A binder for this site on a flowering-plant superoxide dismutase had to satisfy a chemically mixed surface. Beta strands and neighbouring loops presented nonpolar side chains alongside charged groups and exposed backbone. Covering nonpolar groups is generally favourable, whereas covering polar ones strips away water whose hydrogen bonds must then be replaced.

The target sequence was: MKAANGNPKGVALIIGDNNVRGSLQFLQHPNGTTHVTGRITGLSPGFHGFHIHAFGDTTNGCNSTGPHFNPLKKDHGAPSDDERHAGDLGNIVAGPDGVAEISIRDTQIPLTGVHSIIGRAVVVHADPDDLGKGGHELSKSTGNAGARIACETYTDTNYKSIPNGHTRSVSTERSYTENKNKNKTEQSYS

The starting binder was a nanobody (VHH) with the sequence: QVQLQESGGGLVQAGESLRLSCAASGGTSSIRTMGWFRQAPGKEREFVASIFVGTGIPYAMDFVKGRFTISRDNSKNTLYLQMNSLKPEDTAVYYCAASEQSTISESPSFYDYWGQGTQVTVSS

Predicted complex (target, then binder):
């Protein structure tokens, strides 16, 4: 069966220091898995911590996005751990050309319900996430991943992902001029 | 469907080297990460190393520090594990694994596809 109109979607437009740019698409499947796909460019080669932070507030760049999204009040961990923040998506990897191709499936970042990530921020860090196993004082809190070098930003043509009269997914939503690239699929929630 | 076939295992003396290969076939364009696990008798399957297919960037466990090197030949869709300075504790069945995800995980549950394994035995 075609999943149009029934599958929640979200988008994030990543902006950061040193011309870090990217776009991510989030698609929540009926089995409860959210698939995050996309591409981020301008990164230094190597591993970068990749997390959902609690607040979609970029009024002070990435510093206003708060801690990792952690509704169950757990310690930082790897995506495959039971003990992890909901926002703990591990690392992305940038090649020598500074490009990270992203394809991540996760069950703790839904686009609907009380633990929805809509209205929160995606943050890319300067350093690798040690996945809670680095033995550092920060390993169980941030993964010792360092500075927040890029994050989701709000654009004039995007709706925030907070319940405020609910906007439709791109499969049912209208095209807007600044969203002509059509990387956003809006969800229908009332 | 993705299929993985390991080869290159065998019996060696401590201090010697082996190179394991893992040939991938089927719908391999969806594979973003490949890796090696091992399982010693009576133990759980243990992550050894992985490599991101597009970038070739490796990630490996400290216990093989400097001794094992993971690599991949894109033209042959073949993953390698060069194992140097082998020790008796490296004796295990070595498994090739692949994932459609592009992130690091030491957990077997991250990996979507598995080979049948190849035995490595290191005598003292």
């Amino acid at each position: 069966m075609k999943a149009a109109n029934g599958n929640p979607k979200g988008v994030a437009l990543i902006i950061g220091d040193n011309n870090v740019r990217g776009s991510l698409q989030f698609l929540q499947h009926p089995n409860g898995t959210t698939h995050v796909t996309g591409r981020i460019t301008g990164l230094s080669p190597g591993f970068h911590g990749f997390h959902i932070h609690a607040f979609g507030d970029t009024t002070n760049g990435c510093n206003s996005t708060g801690p990792h999204f952690n509704p169950l009040k757990k310690d930082h961990g790897a995506p495959s751990d039971d003990e992890r923040h909901a926002g703990d998506l591990g690392n992305i990897v940038a090649g020598p050309d500074g490009v990270a191709e992203i394809s991540i499936r996760d069950t703790q970042i839904p686009l609907t319900g009380v633990h929805s990530i809509i209205g929160r921020a995606v943050v890319v860090h300067a350093d690798p996430d040690d996945l809670g196993k680095g033995g550092h004082e920060l390993s169980k809190s941030t993964g010792n991943a360092g500075a927040r070098i890029a994050c989701e930003t709000y654009t004039d043509t995007n709706y925030k992902s907070i319940p405020n009269g609910h906007t439709r997914s791109v499969s049912t939503e209208r095209s807007y001029t600044e969203n002509k690239n059509k990387n956003k699929t809006e969800q229908s929630y009332s | 469907q993705v299929q993985l076939q390991e080869s290159g295992g065998g019996l060696v003396q401590a201090g010697e080297s082996l190179r394991l290969s893992c040939a991938a076939s089927g719908g391999t364009s969806s594979i973003r990460t490949m890796g090696w696990f091992r399982q010693a008798p009576g133990k759980e399957r243990e992550f050894v190393a992985s490599i991101f297919v597009g970038t070739g960037i490796p990630y490996a466990m400290d216990f093989v520090k400097g001794r094992f090197t993971i690599s991949r030949d894109n033209s042959k869709n073949t993953l390698y594990l060069q194992m140097n300075s082998l020790k008796p504790e490296d004796t295990a069945v070595y498994y090739c694994a692949a994932s459609e995800q592009s992130t690091i995980s030491e957990s077997p549950s991250f990996y979507d596809y598995w080979g049948q394994g190849t035995q490595v035995t290191v005598s003292s």

Every structure here was computed, and every binding outcome was inferred from those models without measurement. Residues are numbered sequentially along each chain, not by an antibody convention.

In the starting model, binder Phe52, Ile57 and Tyr59 of the CDR2 loop gathered around target Phe47. In CDR3, binder residues 100 to 103 hydrogen-bonded to the target strands, and Glu100 and Asp112 paired with target Arg105. Each mutant was made from and compared with the current lead, initially this design.

## Mutant 1

Gln101Asn + Pro108Glu was a large predicted downgrade to binding. Binder Gln101 had rested against target Arg105 and hydrogen-bonded to its backbone. The mutant could not be placed reliably, so although binder Pro108 had made no lasting contact, neither mutation could be singled out.

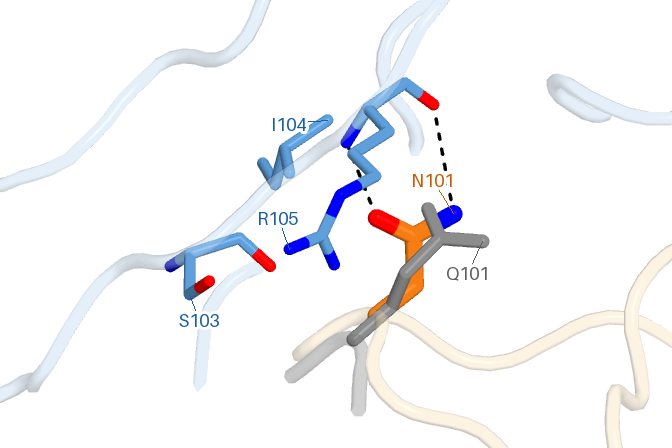
Gln101Asn, with the old side chain in gray, the new one in orange, and target Ser103, Ile104 and Arg105 in blue. Each close-up shows one of several predicted models, with close polar atoms joined by dashes; only those that persist from model to model count as bonds in the text.

## Mutant 2

Ser102Gln + Ile104Lys, compared with the current lead, produced much looser predicted binding. Binder Ser102 had hydrogen-bonded to the backbone of target Glu101 and Ser103, while binder Ile104 lay against target Phe47. No dependable complex emerged, perhaps because glutamine crowded the strand or lysine brought charge to a nonpolar contact.

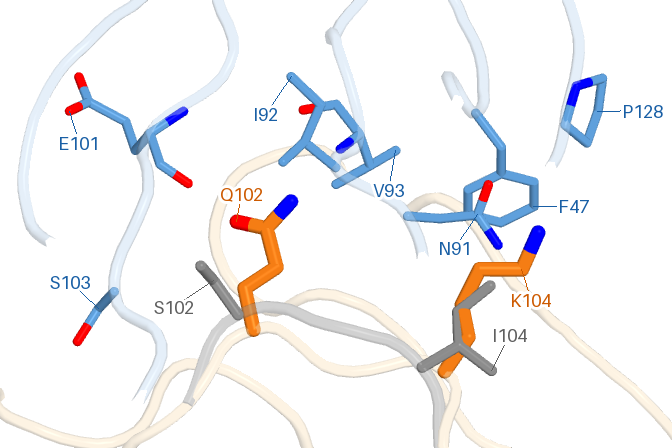
Ser102Gln + Ile104Lys, overlaid on the earlier pose, near target Phe47, Glu101 and Ser103.

## Mutant 3

The sequence containing Pro58Trp + Ser102Leu was predicted to bind far more loosely. Binder Pro58 had only grazed target Phe47. Leucine lacked the hydroxyl that binder Ser102 offered the target backbone, but with the mutant's placement uncertain, the bulky tryptophan also remained a possible cause.

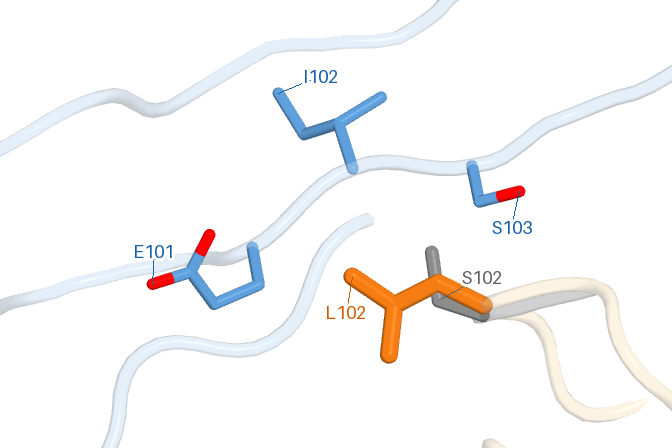
Ser102Leu, overlaid on the earlier pose, beside target Glu101, Ile102 and Ser103.

## Mutant 4

Ile57Phe + Ser102Gly amounted to a severe downgrade in modelled binding. Binder Ile57 had fitted against target Phe47 and Val93, and the mutant found no convincing position. The ring may have been too large, or glycine may have cost the loop both rigidity and a useful hydroxyl.

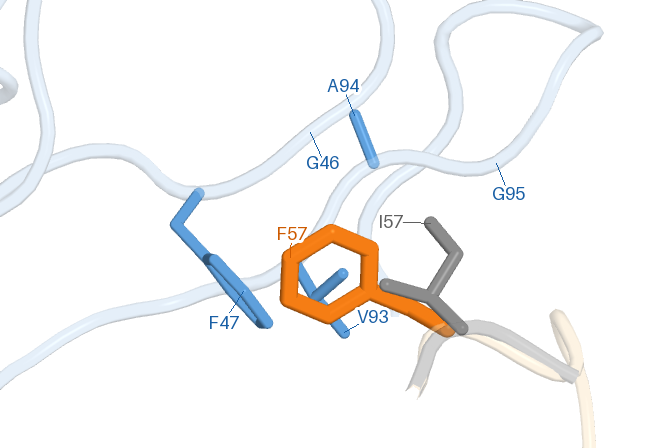
Ile57Phe, overlaid on the earlier pose, near target Phe47 and Val93.

## Mutant 5

Pro58Thr + Ile104Leu produced tighter predicted binding than the current lead. Binder Leu104 kept the contact with target Phe47 and also reached target Leu131, whereas binder Thr58, like proline, only brushed Phe47. Leucine branches farther from the backbone than isoleucine, which may have helped it span these nonpolar residues, although its effect was not isolated. Both mutations were carried forward.

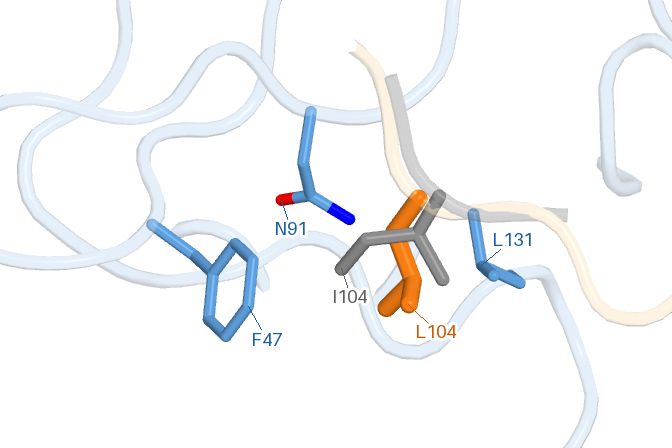
Ile104Leu with target Phe47, Asn91 and Leu131.

## Mutant 6

The sequence containing Ile57Tyr + Asp112Asn was expected to bind much more loosely. Tyrosine added bulk where binder Ile57 had met target Phe47 and Val93, and asparagine removed a charge that had paired with target Arg105. No trustworthy arrangement was obtained to distinguish these effects.

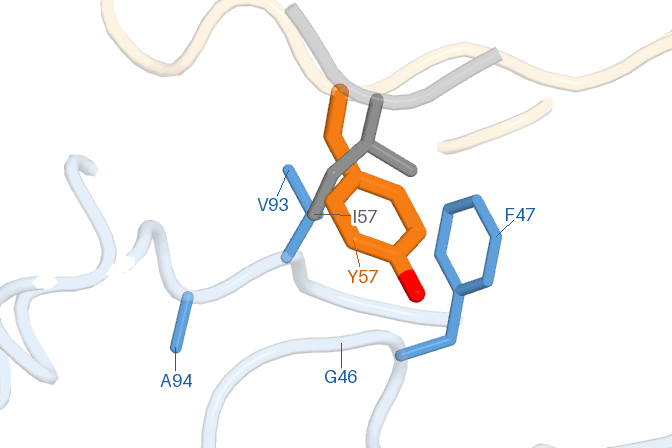
Ile57Tyr near target Phe47 and Val93.

## Mutant 7

Ser105Asp was a predicted upgrade to binding. Binder Ser105 had scarcely reached target Ser80, but aspartate settled against it and hydrogen-bonded to its side chain and backbone. A carboxylate can accept bonds from both hydroxyl and amide groups, which probably suited this loop. Binder Thr103 also gained a bond to the backbone of target Leu89. This mutant became the current lead.

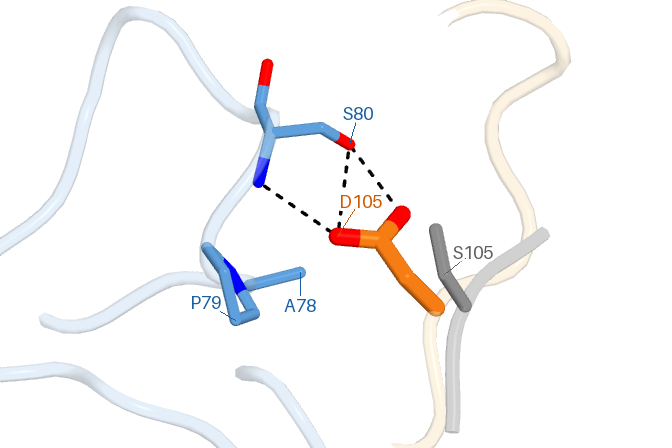
Ser105Asp beside target Ala78, Pro79 and Ser80.

## Mutant 8

Phe52His produced far looser computed binding. Binder Phe52 had contacted target Phe47 and Val93, but the smaller, more polar histidine retained only Val93. Binder Tyr59 also left target Phe47, and binder Ser102 and Thr103 lost some bonding to the target backbone. New packing elsewhere did not compensate, suggesting that the phenyl ring helped seat the wider interface.

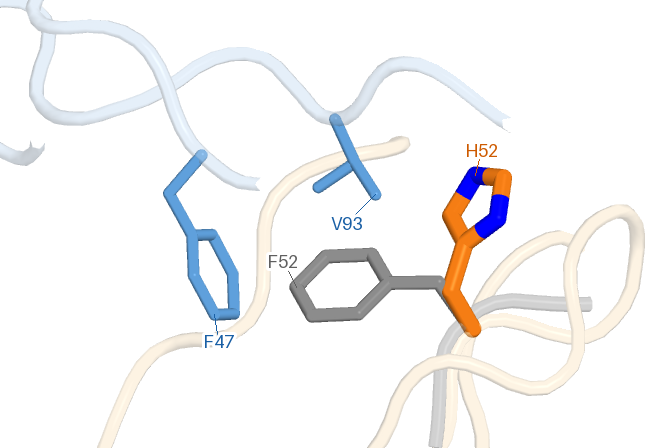
Phe52His with target Phe47 and Val93.

## Mutant 9

The sequence containing Thr103Asn + Asp105Phe was predicted to bind more loosely. Binder Asn103 still bonded to the backbone of target Leu89 but no longer to that of Asn91. Binder Phe105, lacking a polar side chain, gave up target Ser80, and binder Leu104 parted from target Phe47. Either mutation could have been responsible for the decline.

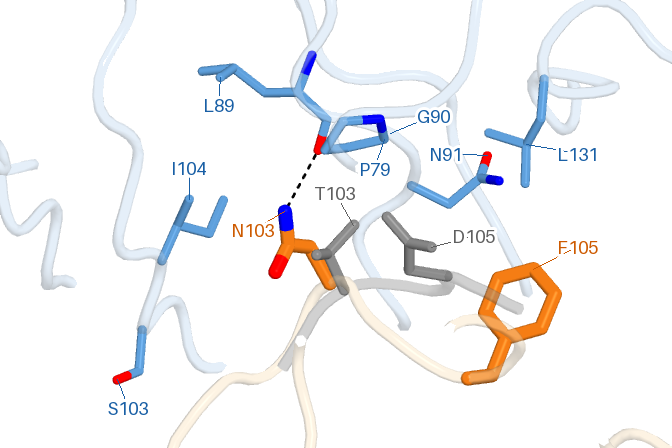
Thr103Asn + Asp105Phe near target Pro79, Leu89, Asn91 and Ile104.

## Mutant 10

Phe52Leu + Asp105Glu represented a large downgrade in predicted binding. Binder Leu52 retained target Val93 but lost Phe47. Binder Glu105 lay against target Pro79 instead of bonding to Ser80, suggesting that the same charge on a longer side chain fitted poorly. Binder Ile57 also lost target Phe47, and binder Thr103 lost its hydrogen bonds to the target.

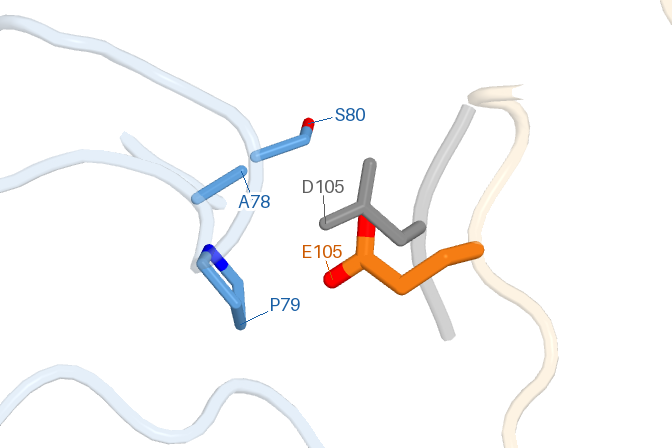
Asp105Glu beside target Ala78, Pro79 and Ser80.

## Mutant 11

Thr103Ser + Leu104Asp produced looser modelled binding than the current lead. Binder Ser103 held none of threonine's contacts with target Leu89, Asn91 and Ile104. Binder Asp104 stayed against target Phe47 and bonded to Asn91, but lost Leu131. The new bond may not have repaid those losses and the cost of shielding a charge from water.

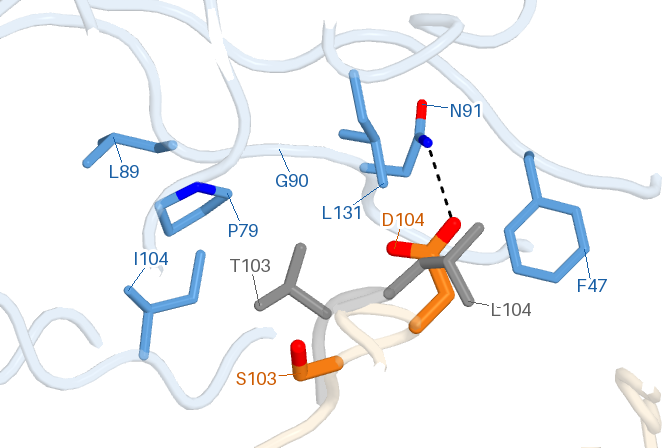
Thr103Ser + Leu104Asp near target Phe47, Leu89, Asn91 and Leu131.

## Mutant 12

The sequence containing Phe52Leu + Thr103Gln was computed to bind far more loosely. Binder Gln103 preserved threonine's contacts, while binder Leu52 again missed target Phe47. Binder Tyr59, Leu104 and Asp105 also lost interactions. This pattern pointed toward position 52 without excluding a cost from glutamine.

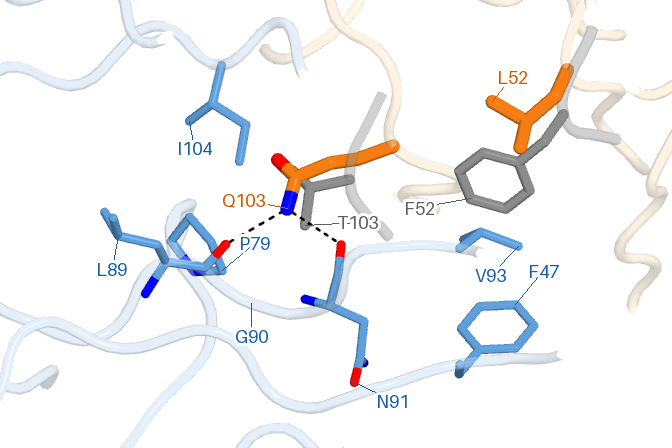
Phe52Leu + Thr103Gln with target Phe47, Leu89, Asn91 and Val93.

## Mutant 13

Asp105Ala was a steep downgrade to predicted binding. Removing the binder's carboxylate erased this position's hydrogen bonds and packing with target Ser80. Binder Phe110 gained contact with target Pro79 and Ser80, and binder Glu106 paired with target Lys133, yet these apparently could not replace the aspartate.

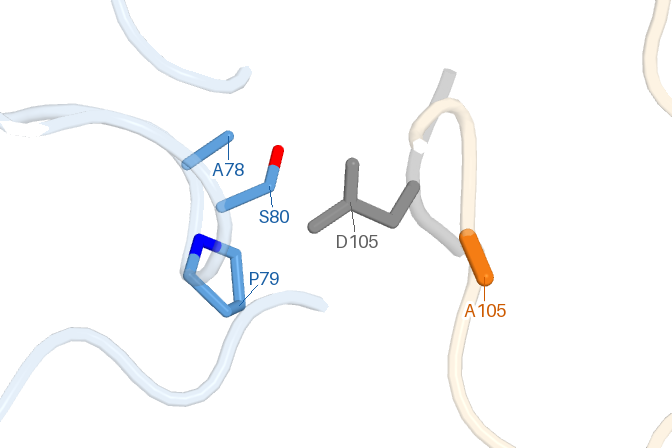
Asp105Ala beside target Ala78, Pro79 and Ser80.

## Mutant 14

Leu104Phe produced looser predicted binding. Binder Phe104 kept target Leu131 but lost Phe47, and binder Thr103 lost its bond to the backbone of target Leu89. Shape seemed to matter more than nonpolar bulk, since the rigid ring failed to bridge the residues that leucine had reached.

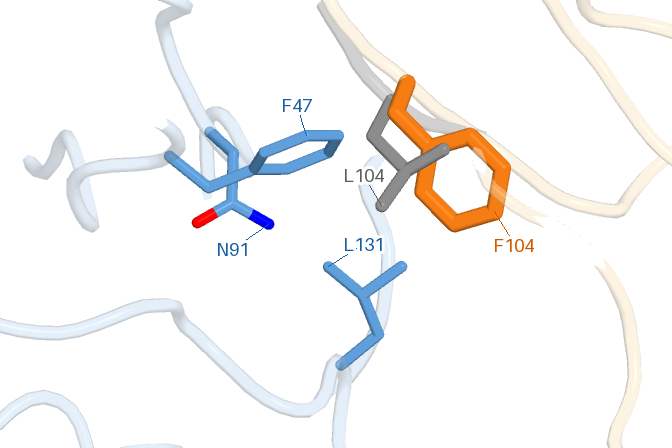
Leu104Phe with target Phe47, Asn91 and Leu131.

## Mutant 15

The sequence containing Tyr59Phe + Ser109Leu was expected to bind more loosely. Binder Phe59 still met target Phe47, and binder Leu109 lost only a glancing contact with target Ser80. These local changes explained little, though binder Thr103, Leu104 and Asp105 all lost interactions, suggesting a shift in CDR3.

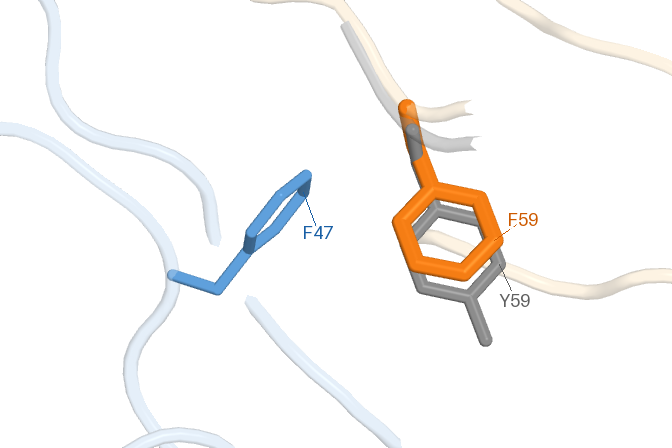
Tyr59Phe beside target Phe47.

## Mutant 16

Gln101Glu + Thr103Ser amounted to a large downgrade in computed binding. Binder Glu101 kept glutamine's contacts and added a salt bridge to target Arg105 and packing against target Ile104. Binder Ser103, however, retained only the bond to the backbone of target Asn91. Losing threonine's methyl group may have unsettled the loop, or burying glutamate may have cost more than the bridge returned.

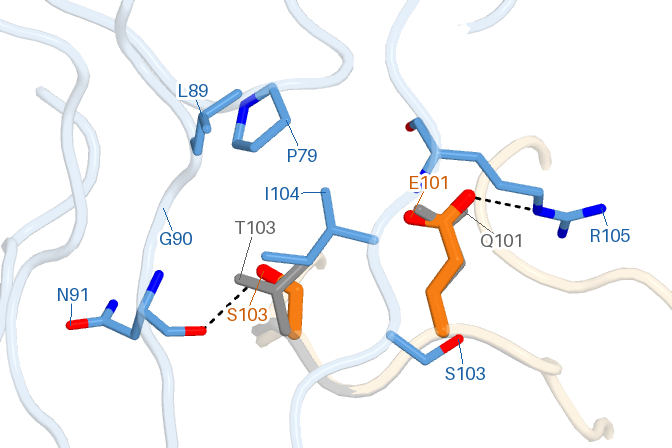
Gln101Glu + Thr103Ser near target Leu89, Asn91, Ile104 and Arg105.

## Mutant 17

Gln101Asn + Glu106Thr produced tighter predicted binding than the current lead. Binder Asn101 kept the bond to the backbone of target Arg105 while its packing moved to target Ile104, and binder Thr106 gave up a marginal contact with target Lys133. Binder Ser102 gained packing against target Ser103, but some strand hydrogen bonds and the salt bridge from binder Asp112 disappeared, so the contacts did not clearly explain the gain. Gln101Asn had also appeared in mutant 1, suggesting that its partner mutation or background mattered. Both mutations were carried forward.

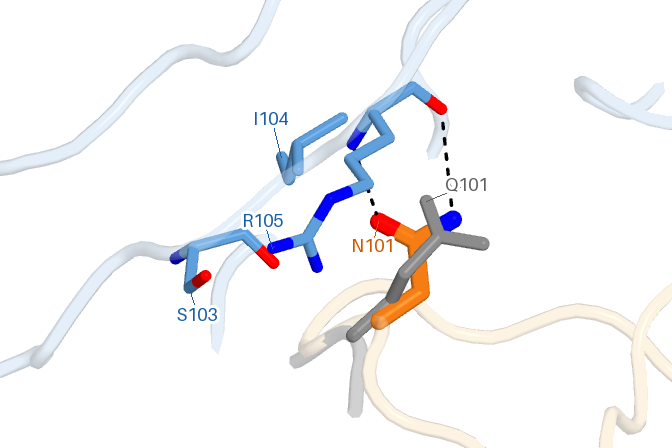
Gln101Asn beside target Ser103, Ile104 and Arg105.

## Mutant 18

The sequence containing Ser102Ile + Asp105Tyr was predicted to bind much more loosely. Binder Ser102 had hydrogen-bonded to target Ser103, and binder Asp105 to target Ser80. Larger side chains plausibly disrupted these close polar fits, but the modelled complex was too uncertain to show how.

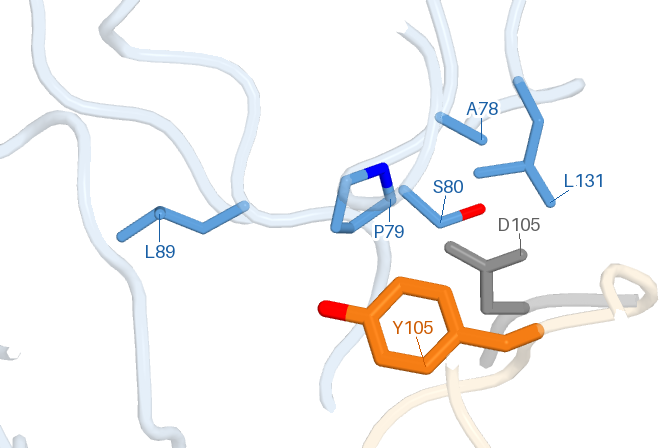
Asp105Tyr, overlaid on the earlier pose, near target Ala78, Pro79 and Ser80.

## What the predictions favoured

The best design was mutant 17, which carried Pro58Thr + Gln101Asn + Ile104Leu + Ser105Asp + Glu106Thr. Its interface was modelled with confidence, and its predicted binding was far better than that of the starting nanobody.

Its sequence was: QVQLQESGGGLVQAGESLRLSCAASGGTSSIRTMGWFRQAPGKEREFVASIFVGTGITYAMDFVKGRFTISRDNSKNTLYLQMNSLKPEDTAVYYCAASENSTLDTSPSFYDYWGQGTQVTVSS

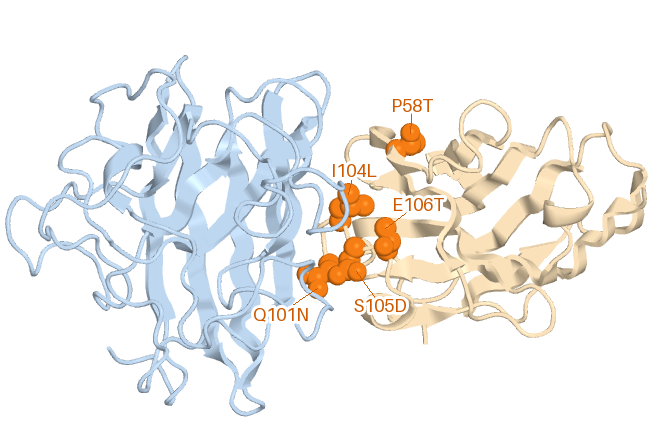
The whole final complex, with the target in pale blue, the binder in pale orange, and side chains that differ from the start as orange spheres.

The predictions favoured a binder that surrounded target Phe47 with well-fitted nonpolar groups. Binder Phe52 and Ile57 covered it together with target Val93, binder Tyr59 flanked it, and binder Leu104 linked it to target Leu131. Single mutations supported phenylalanine over histidine at position 52 and leucine over phenylalanine at 104.

Among polar residues, the clearest preference was for binder Asp105, a short carboxylate facing target Ser80. Along the target strands, the favoured design used binder Asn101, Ser102 and Thr103 to hydrogen-bond to backbone groups, although these positions were changed only in double mutants. Binder Glu100, which paired with target Arg105, was never varied.

The predictions argued most directly against histidine at binder position 52, phenylalanine at 104 and alanine at 105. Double mutants gave less certain warnings against leucine at 52, aromatic rings at 57, charge at 104, larger side chains at 105, and replacing Ser102 or Thr103. An added salt bridge or a larger nonpolar group did not guarantee better predicted binding when existing close fits were lost.